A minibinder against a Peregrinibacteria peptidase C39 domain

The target, a peptidase C39 domain-containing protein from unclassified Candidatus Peregrinibacteria, possibly just one domain of it: MDRLPVRSSAQTENWLCGPMGLKMVMQYLGKRSHERKIARLARATQEYGTTGEGLIFAAKQYGFHEAHIRDHSTIDDIRTFIHNRRMPVIVDYWSGDDGHYSVVTGIDDEDDENIHFQDPALGHECSWPINDFLRNWFDFETPYLVNKEDIILQRMIVLQNHITQTRTDIQKTLS

The starting design, a 63-residue minibinder: RKRAERILELAGGKLESEEDVERFAIDLFDEAFNDDDDDDLFEGRLETFVDALVAAWDRELRQ

In silico complex, binder last:
């Protein structure tokens, strides 16, 4: 499958993966934005990073009124957004040491193949086996983990459900 | 994203050993994850989740 043409961008600090992920999706959708302003709107901090709710608030301030969190998502949900809707989504997952946000730009048709990201920590594209992603598709709500409601399970963040711009605007953004 | 050790620091007032952390992690996993997955994926997810919490707790002890 061809990947969605999300332009790569590197986070400027290790706690800014959420804001940078949001910036990359907004750029794909034709909205100019800045990592530092997104971080301020989302109330990102060095200690806790960025909450999903913070990213939604920031996205809405940029005019993405449908922006929402989807917990308990599936690989097929990702395929719907990527393949059917041509809409990149942000996933919140465990990247080995810590929670992390990346932008999904592609996903292969077979479950024993790969999911593809623009990873703000790397500043370039990367790919994971889908089952490795599934094993790590969780994070922890901070600052207080005391019960199951504090677990973030299979979360993706969606800025809008469908491309709503004219084709001319979309073509211009993509070129 | 902030490292997971901050989460375990707040919970770790009740968690005194690696065994305590593993038990806490398993209990949280059982409450949060359903068992729709096949056996291999379920076991892989459980191991990953438990390892993440144990590693975060262990890192806190070394600081």
């Amino acid at each position: 499958m061809d990947r969605l043409p999300v332009r790569s961008s590197a986070q400027t600090e290790n706690w800014l993966c959420g804001p940078m992920g949001l910036k990359m999706v907004m750029q794909y959708l034709g909205k100019r934005s800045h990592e530092r302003k997104i971080a301020r709107l989302a109330r990102a901090t060095q200690e806790y990073g960025t909450t999903g709710e913070g990213l939604i608030f920031a996205a809405k301030q940029y005019g993405f009124h449908e922006a929402h969190i989807r917990d308990h998502s599936t690989i097929d949900d990702i395929r719907t957004f990527i393949h059917n809707r041509r809409m990149p989504v942000i996933v919140d997952y465990w990247s080995g040491d810590d929670g992390h946000y990346s932008v999904v730009t592609g996903i292969d048709d077979e479950d024993d193949e790969n999911i593809h990201f623009q990873d703000p920590a790397l500043g370039h594209e990367c790919s994971w086996p889908i089952n490795d992603f599934l094993r790590n598709w969780f994070d922890f709500e901070t600052p207080y983990l005391v019960n199951k409601e504090d677990i973030i399970l299979q979360r993706m963040i969606v800025l809008q459900n469908h491309i709503t711009q004219t084709r001319t605007d979309i073509q211009k953004t993509l070129s | 994203r902030k490292r997971a050790e901050r989460i375990l620091e707040l919970a770790g007032g009740k968690l005194e050993s690696e065994e305590d952390v593993e038990r806490f992690a398993i209990d949280l996993f059982d409450e949060a994850f359903n068992d729709d997955d096949d056996d291999d994926l379920f076991e892989g997810r459980l191991e990953t989740f438990v390892d993440a919490l144990v590693a975060a707790w262990d890192r806190e002890l070394r600081q």

The target site spanned strands bearing W94, F138, F140, I151 and L153, an acidic stretch at D97 and D98, and helical residues including R135 and K148. All structures and effects here came from a structure prediction model and may not hold for real binding. Each variant was built on, and compared with, the best design so far, the template. Swaps always refer to the binder.

The first variant, D36V/R45F, removed charges from a loop and helix 3. The starting design had no reliable pose, so neither old residue had contacts to assign. Predicted affinity was far higher, and this became the template. V36 lay against target L153, while F45 settled among target R135, W137, F138, L153 and Q154. Nonpolar side chains probably suited this largely hydrophobic patch, though the two shares could not be separated.

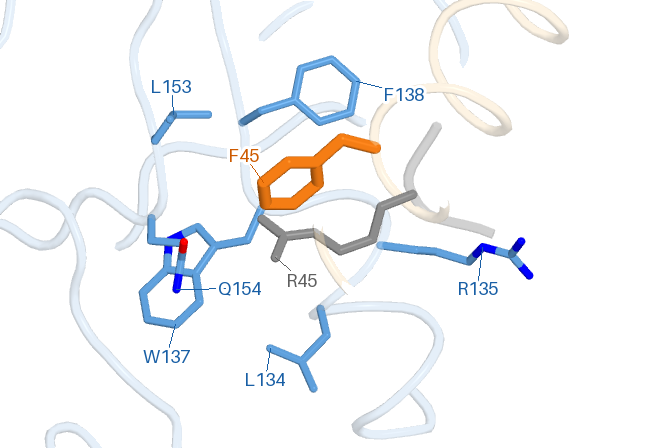
R45F with target R135, W137, F138 and L153, the old side chain in gray, the new in orange and the target's residues in blue. Throughout, dashed lines are the polar contacts of just the one model drawn; some don't hold up in repeat predictions, and the text doesn't count them.

I7A shortened a helix 1 residue that rested on target F140 and L145. Predicted affinity fell steeply, and the model could no longer place the binder with confidence. A methyl group was presumably too short to reach those partners.

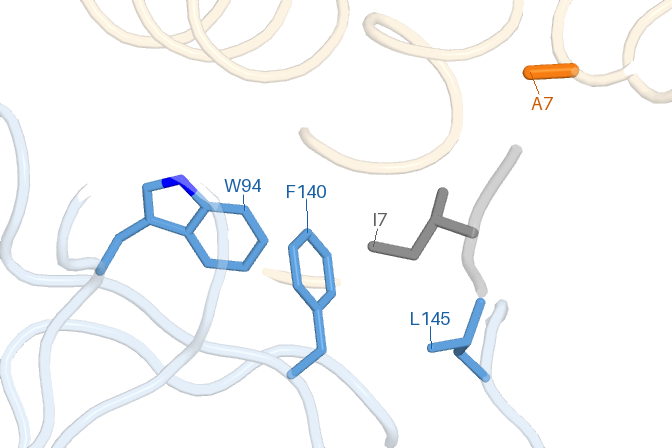
I7A overlaid on the template's pose, with target W94, F140 and L145.

Next came R6L/V36D/G44Y. In helix 1, R6 had touched target E47 and Y48 and hydrogen-bonded to that glutamate's backbone. V36 had covered target L153, and G44 in helix 3 had grazed target R135. The combination had lower predicted affinity and was dropped. L6 kept only Y48, D36 made no lasting contact, and Y44 leaned on R135. Binder F29 gained target F140 and I151 as binder F33 lost I151. Putting a charge back beside L153 may have hurt, but no swap was isolated.

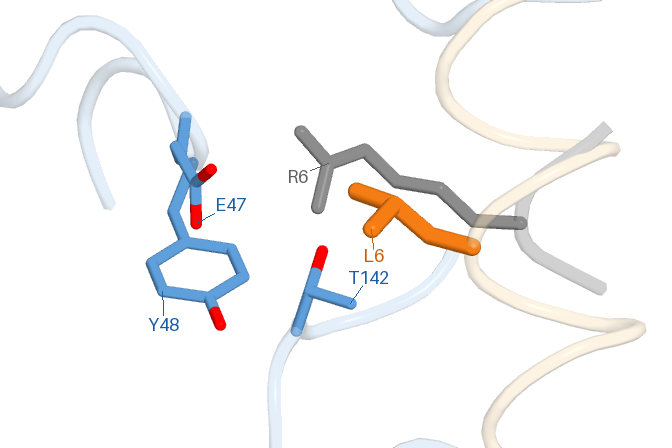
R6L with target E47, Y48 and T142.

F45M put a flexible chain in place of the ring nestled between target R135, W137, F138, L153 and Q154. The result was much lower predicted affinity and no dependable pose. Hydrophobicity alone seemed insufficient, perhaps because the patch needed a flat, rigid ring.

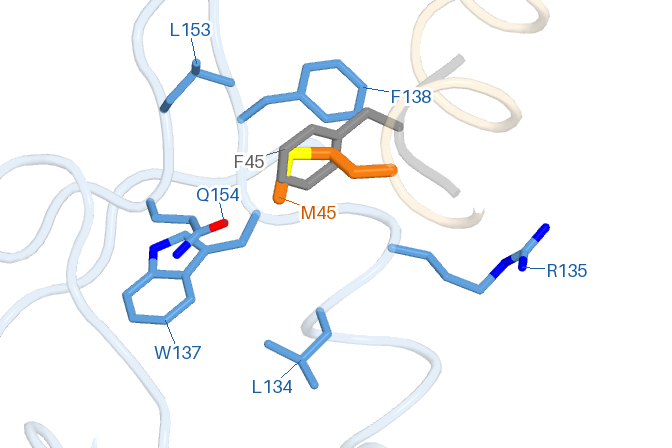
F45M with target R135, W137, F138 and L153.

A4S added a hydroxyl in helix 1, where the alanine touched target W94 and D97 and made a backbone-to-backbone hydrogen bond with D97. Predicted affinity dropped sharply, and the pose became uncertain. So close an approach may have left little room for a polar group, and serine also favors helices less.

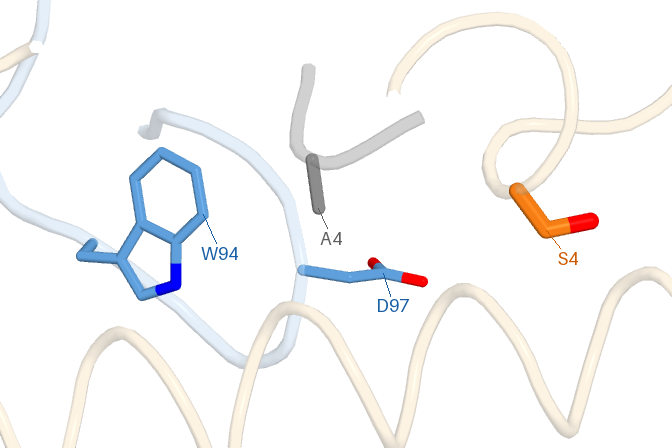
A4S overlaid on the template's pose, with target W94 and D97.

N34L changed a helix 2 residue that only brushed target K148. This gave far lower predicted affinity, with no convincing placement of the binder. The faint original contact did not explain it.

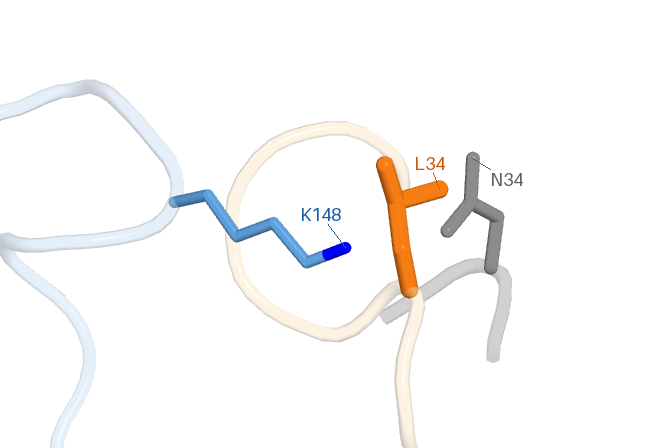
N34L overlaid on the template's pose, with target K148.

N34A tried a small side chain at the same spot by target K148. Again predicted affinity was much lower and the pose unresolved, so bulk was not the common cause. Asparagine might have helped end the helix and shape the following loop.

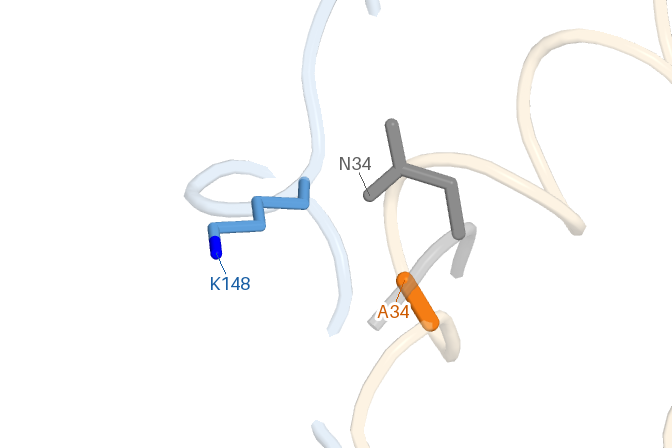
N34A with target K148.

R3K altered a well-connected helix 1 residue. The arginine touched target W94, D98 and T142, formed salt bridges with D98 and D139, and made hydrogen bonds involving backbone atoms with D97, D98 and F140. Predicted affinity rose, and the swap was kept. Lysine retained most of this, including the D139 salt bridge, but lost both bonds to D98. The contacts did not account for the gain, though the positive charge still suited this acidic spot.

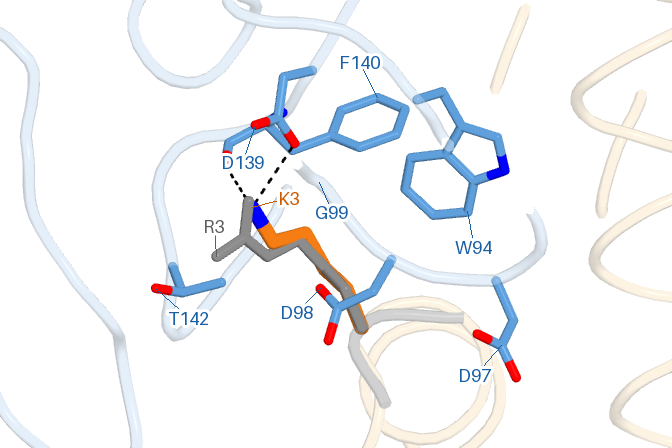
R3K with target W94, D97, D98, D139 and F140.

K2T replaced a lysine just before helix 1 that lay along target D97 and D98. Predicted affinity was essentially unchanged, and the template stayed. Threonine kept both neighbors and hydrogen-bonded to D97, but binder E5 now sat near that same aspartate, and the repulsion may have offset the bond.

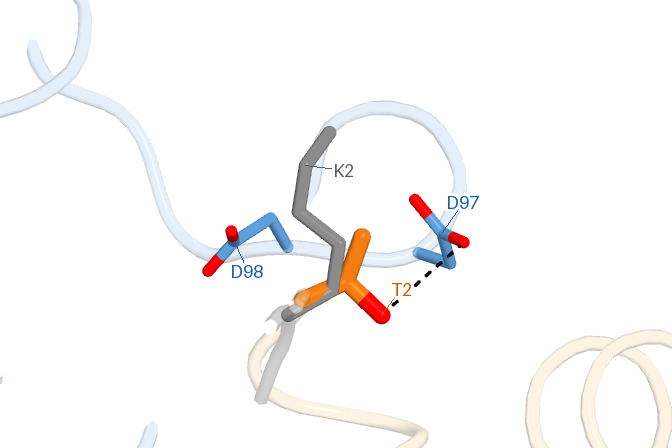
K2T with target D97 and D98.

K2T/L28I/D35E paired that swap, beside target D97 and D98, with two in helix 2. L28 had no consistent target contact, and D35 barely reached target L153. With higher predicted affinity, this became the template. T2 hydrogen-bonded to the backbone of target D97, I28 met target F140 and V146, and E35 skimmed target H72 and L153. Binder K3 regained its backbone bond to D98, while binder E5 again neared D97. Since K2T alone had been neutral, the added hydrophobic packing of I28 was a plausible but unproven cause.

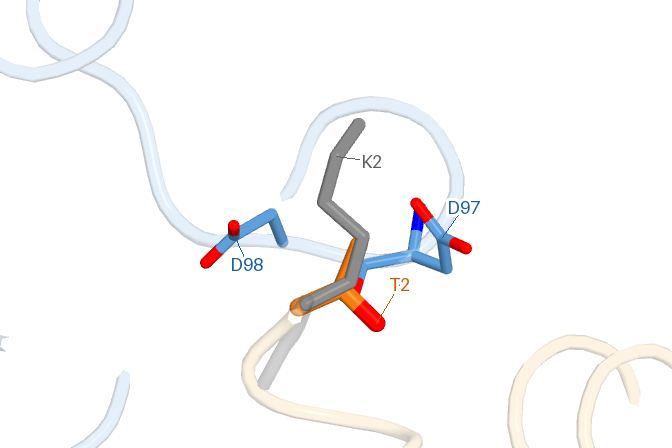
K2T with target D97 and D98.

E47R reversed the charge of the binder's own E47, in helix 3, which lightly touched target R135. Predicted affinity came out far lower. The binder adopted a different pose in which the new arginine had no stable partner, possibly because R135 repelled it.

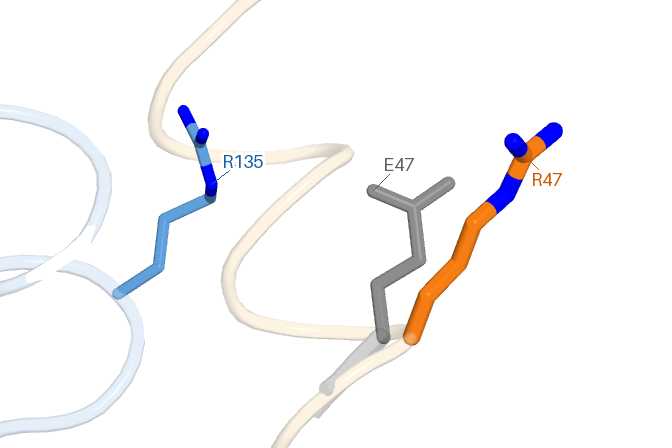
Binder E47R with target R135.

A52G removed a helix 3 methyl group that sat on target W94. This lowered predicted affinity. Glycine only grazed target G96 and D97, while binder R6 picked up target Y48 and binder E5 left D97. Lost packing on the tryptophan and a more flexible helix were the likely costs.

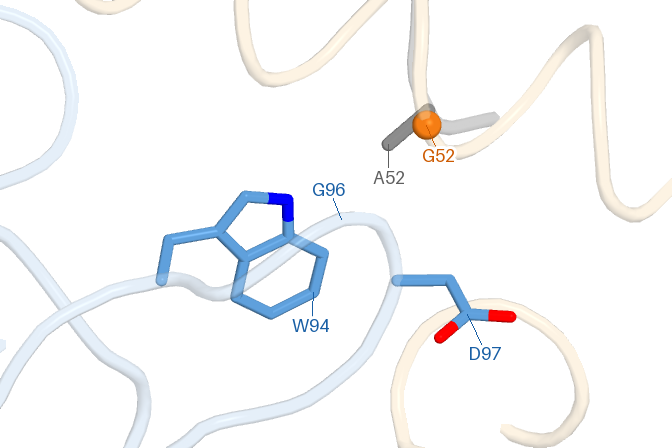
A52G with target W94, G96 and D97.

R6H revisited position 6, where the arginine in this template touched only target L145. Predicted affinity was higher, and the histidine was carried forward. It lay against target E47, and binder L10 took up the contact with L145. Leucine may simply have been the better partner for that nonpolar side chain.

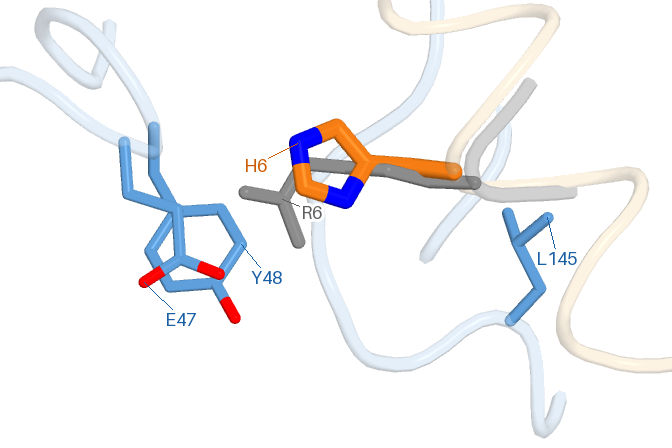
R6H with target E47, Y48 and L145.

T48A trimmed a helix 3 threonine that touched target F138 and hydrogen-bonded to the backbone of target R135. A large fall in predicted affinity followed. Alanine still reached F138, and binder A52 gained target D97, but the hydrogen bond was gone, suggesting that the hydroxyl had anchored this helix.

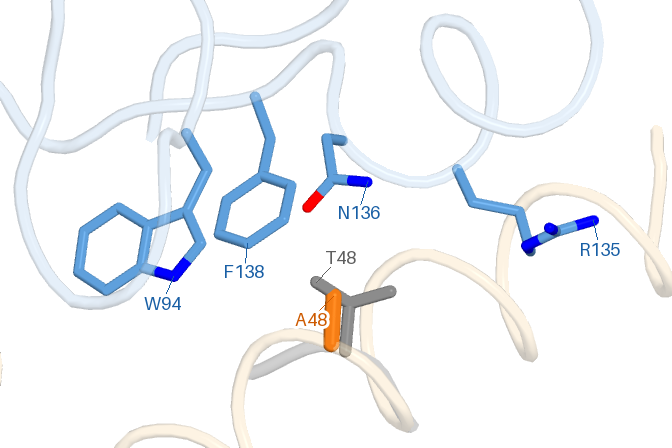
T48A with target R135, N136 and F138.

F45Y added a hydroxyl to the ring set among target R135, W137, F138, L153 and Q154. Predicted affinity was far lower. Tyrosine kept most of the packing and even hydrogen-bonded to Q154 and the W137 backbone, but binder V36 lost target L153. The new bonds may not have repaid the cost of burying a hydroxyl and displacing a neighbor.

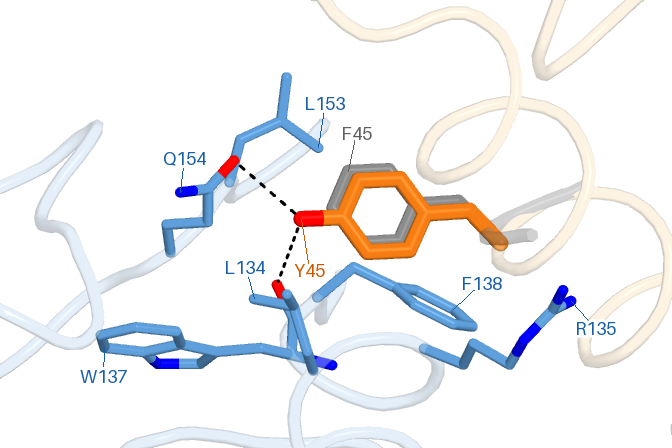
F45Y with target W137, F138, L153 and Q154.

A55I enlarged a helix 3 residue with no regular target contact. Predicted affinity stayed about the same, and the swap was not kept. Isoleucine found no partner either, which probably explained the indifference, although binder E5 moved off target D97.

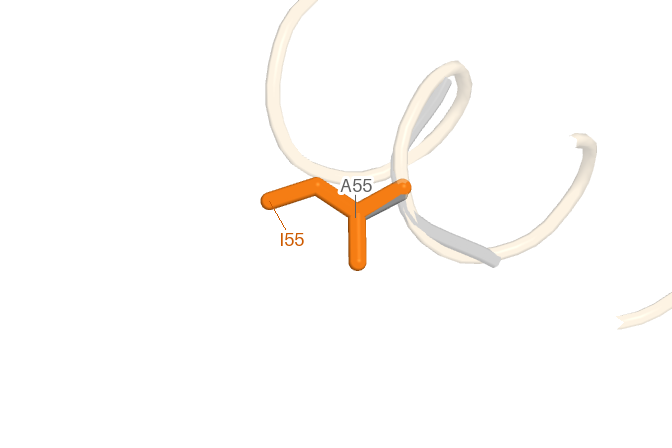
A55I, with no target residue close enough to be drawn.

The best design was therefore the R6H variant, carrying K2T/R3K/R6H/L28I/D35E/D36V/R45F. It had a confidently modelled interface and far higher predicted affinity than the start.

Its sequence: RTKAEHILELAGGKLESEEDVERFAIDIFDEAFNEVDDDDLFEGFLETFVDALVAAWDRELRQ

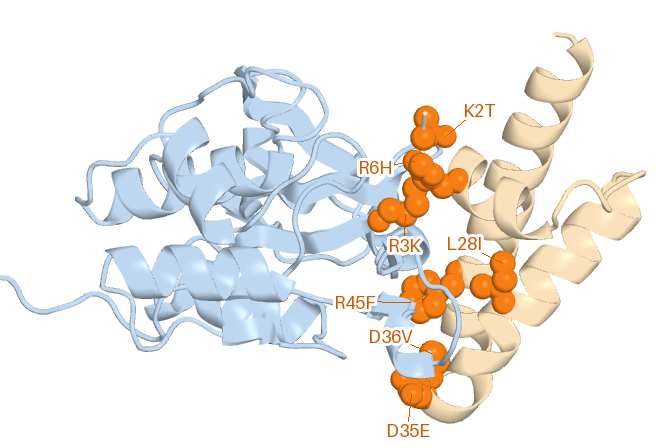
The final complex, with the target in pale blue, the binder in pale orange and side chains that differ from the start as orange spheres.

Against this target, the predictions favored a hydrophobic face with a few well-placed polar anchors. Binder position 45 did best with phenylalanine against target W137, F138 and L153, with V36 alongside. Binder I7 and I28 covered target F140 and L145, and alanines at 4 and 52 fitted against target W94. Binder F29 and F49, never varied, added aromatic packing on target F138 and F140. The favored polar residues were binder T48 bonding to the target R135 backbone, K3 pairing with target D139, and H6 by target E47, while the untested binder R59 formed a salt bridge with target D97.

The predictions argued against shrinking binder positions 7, 48 or 52, adding a hydroxyl at 4 or 45, using methionine at 45, placing a positive charge at 47 near target R135, or trading N34 for leucine or alanine.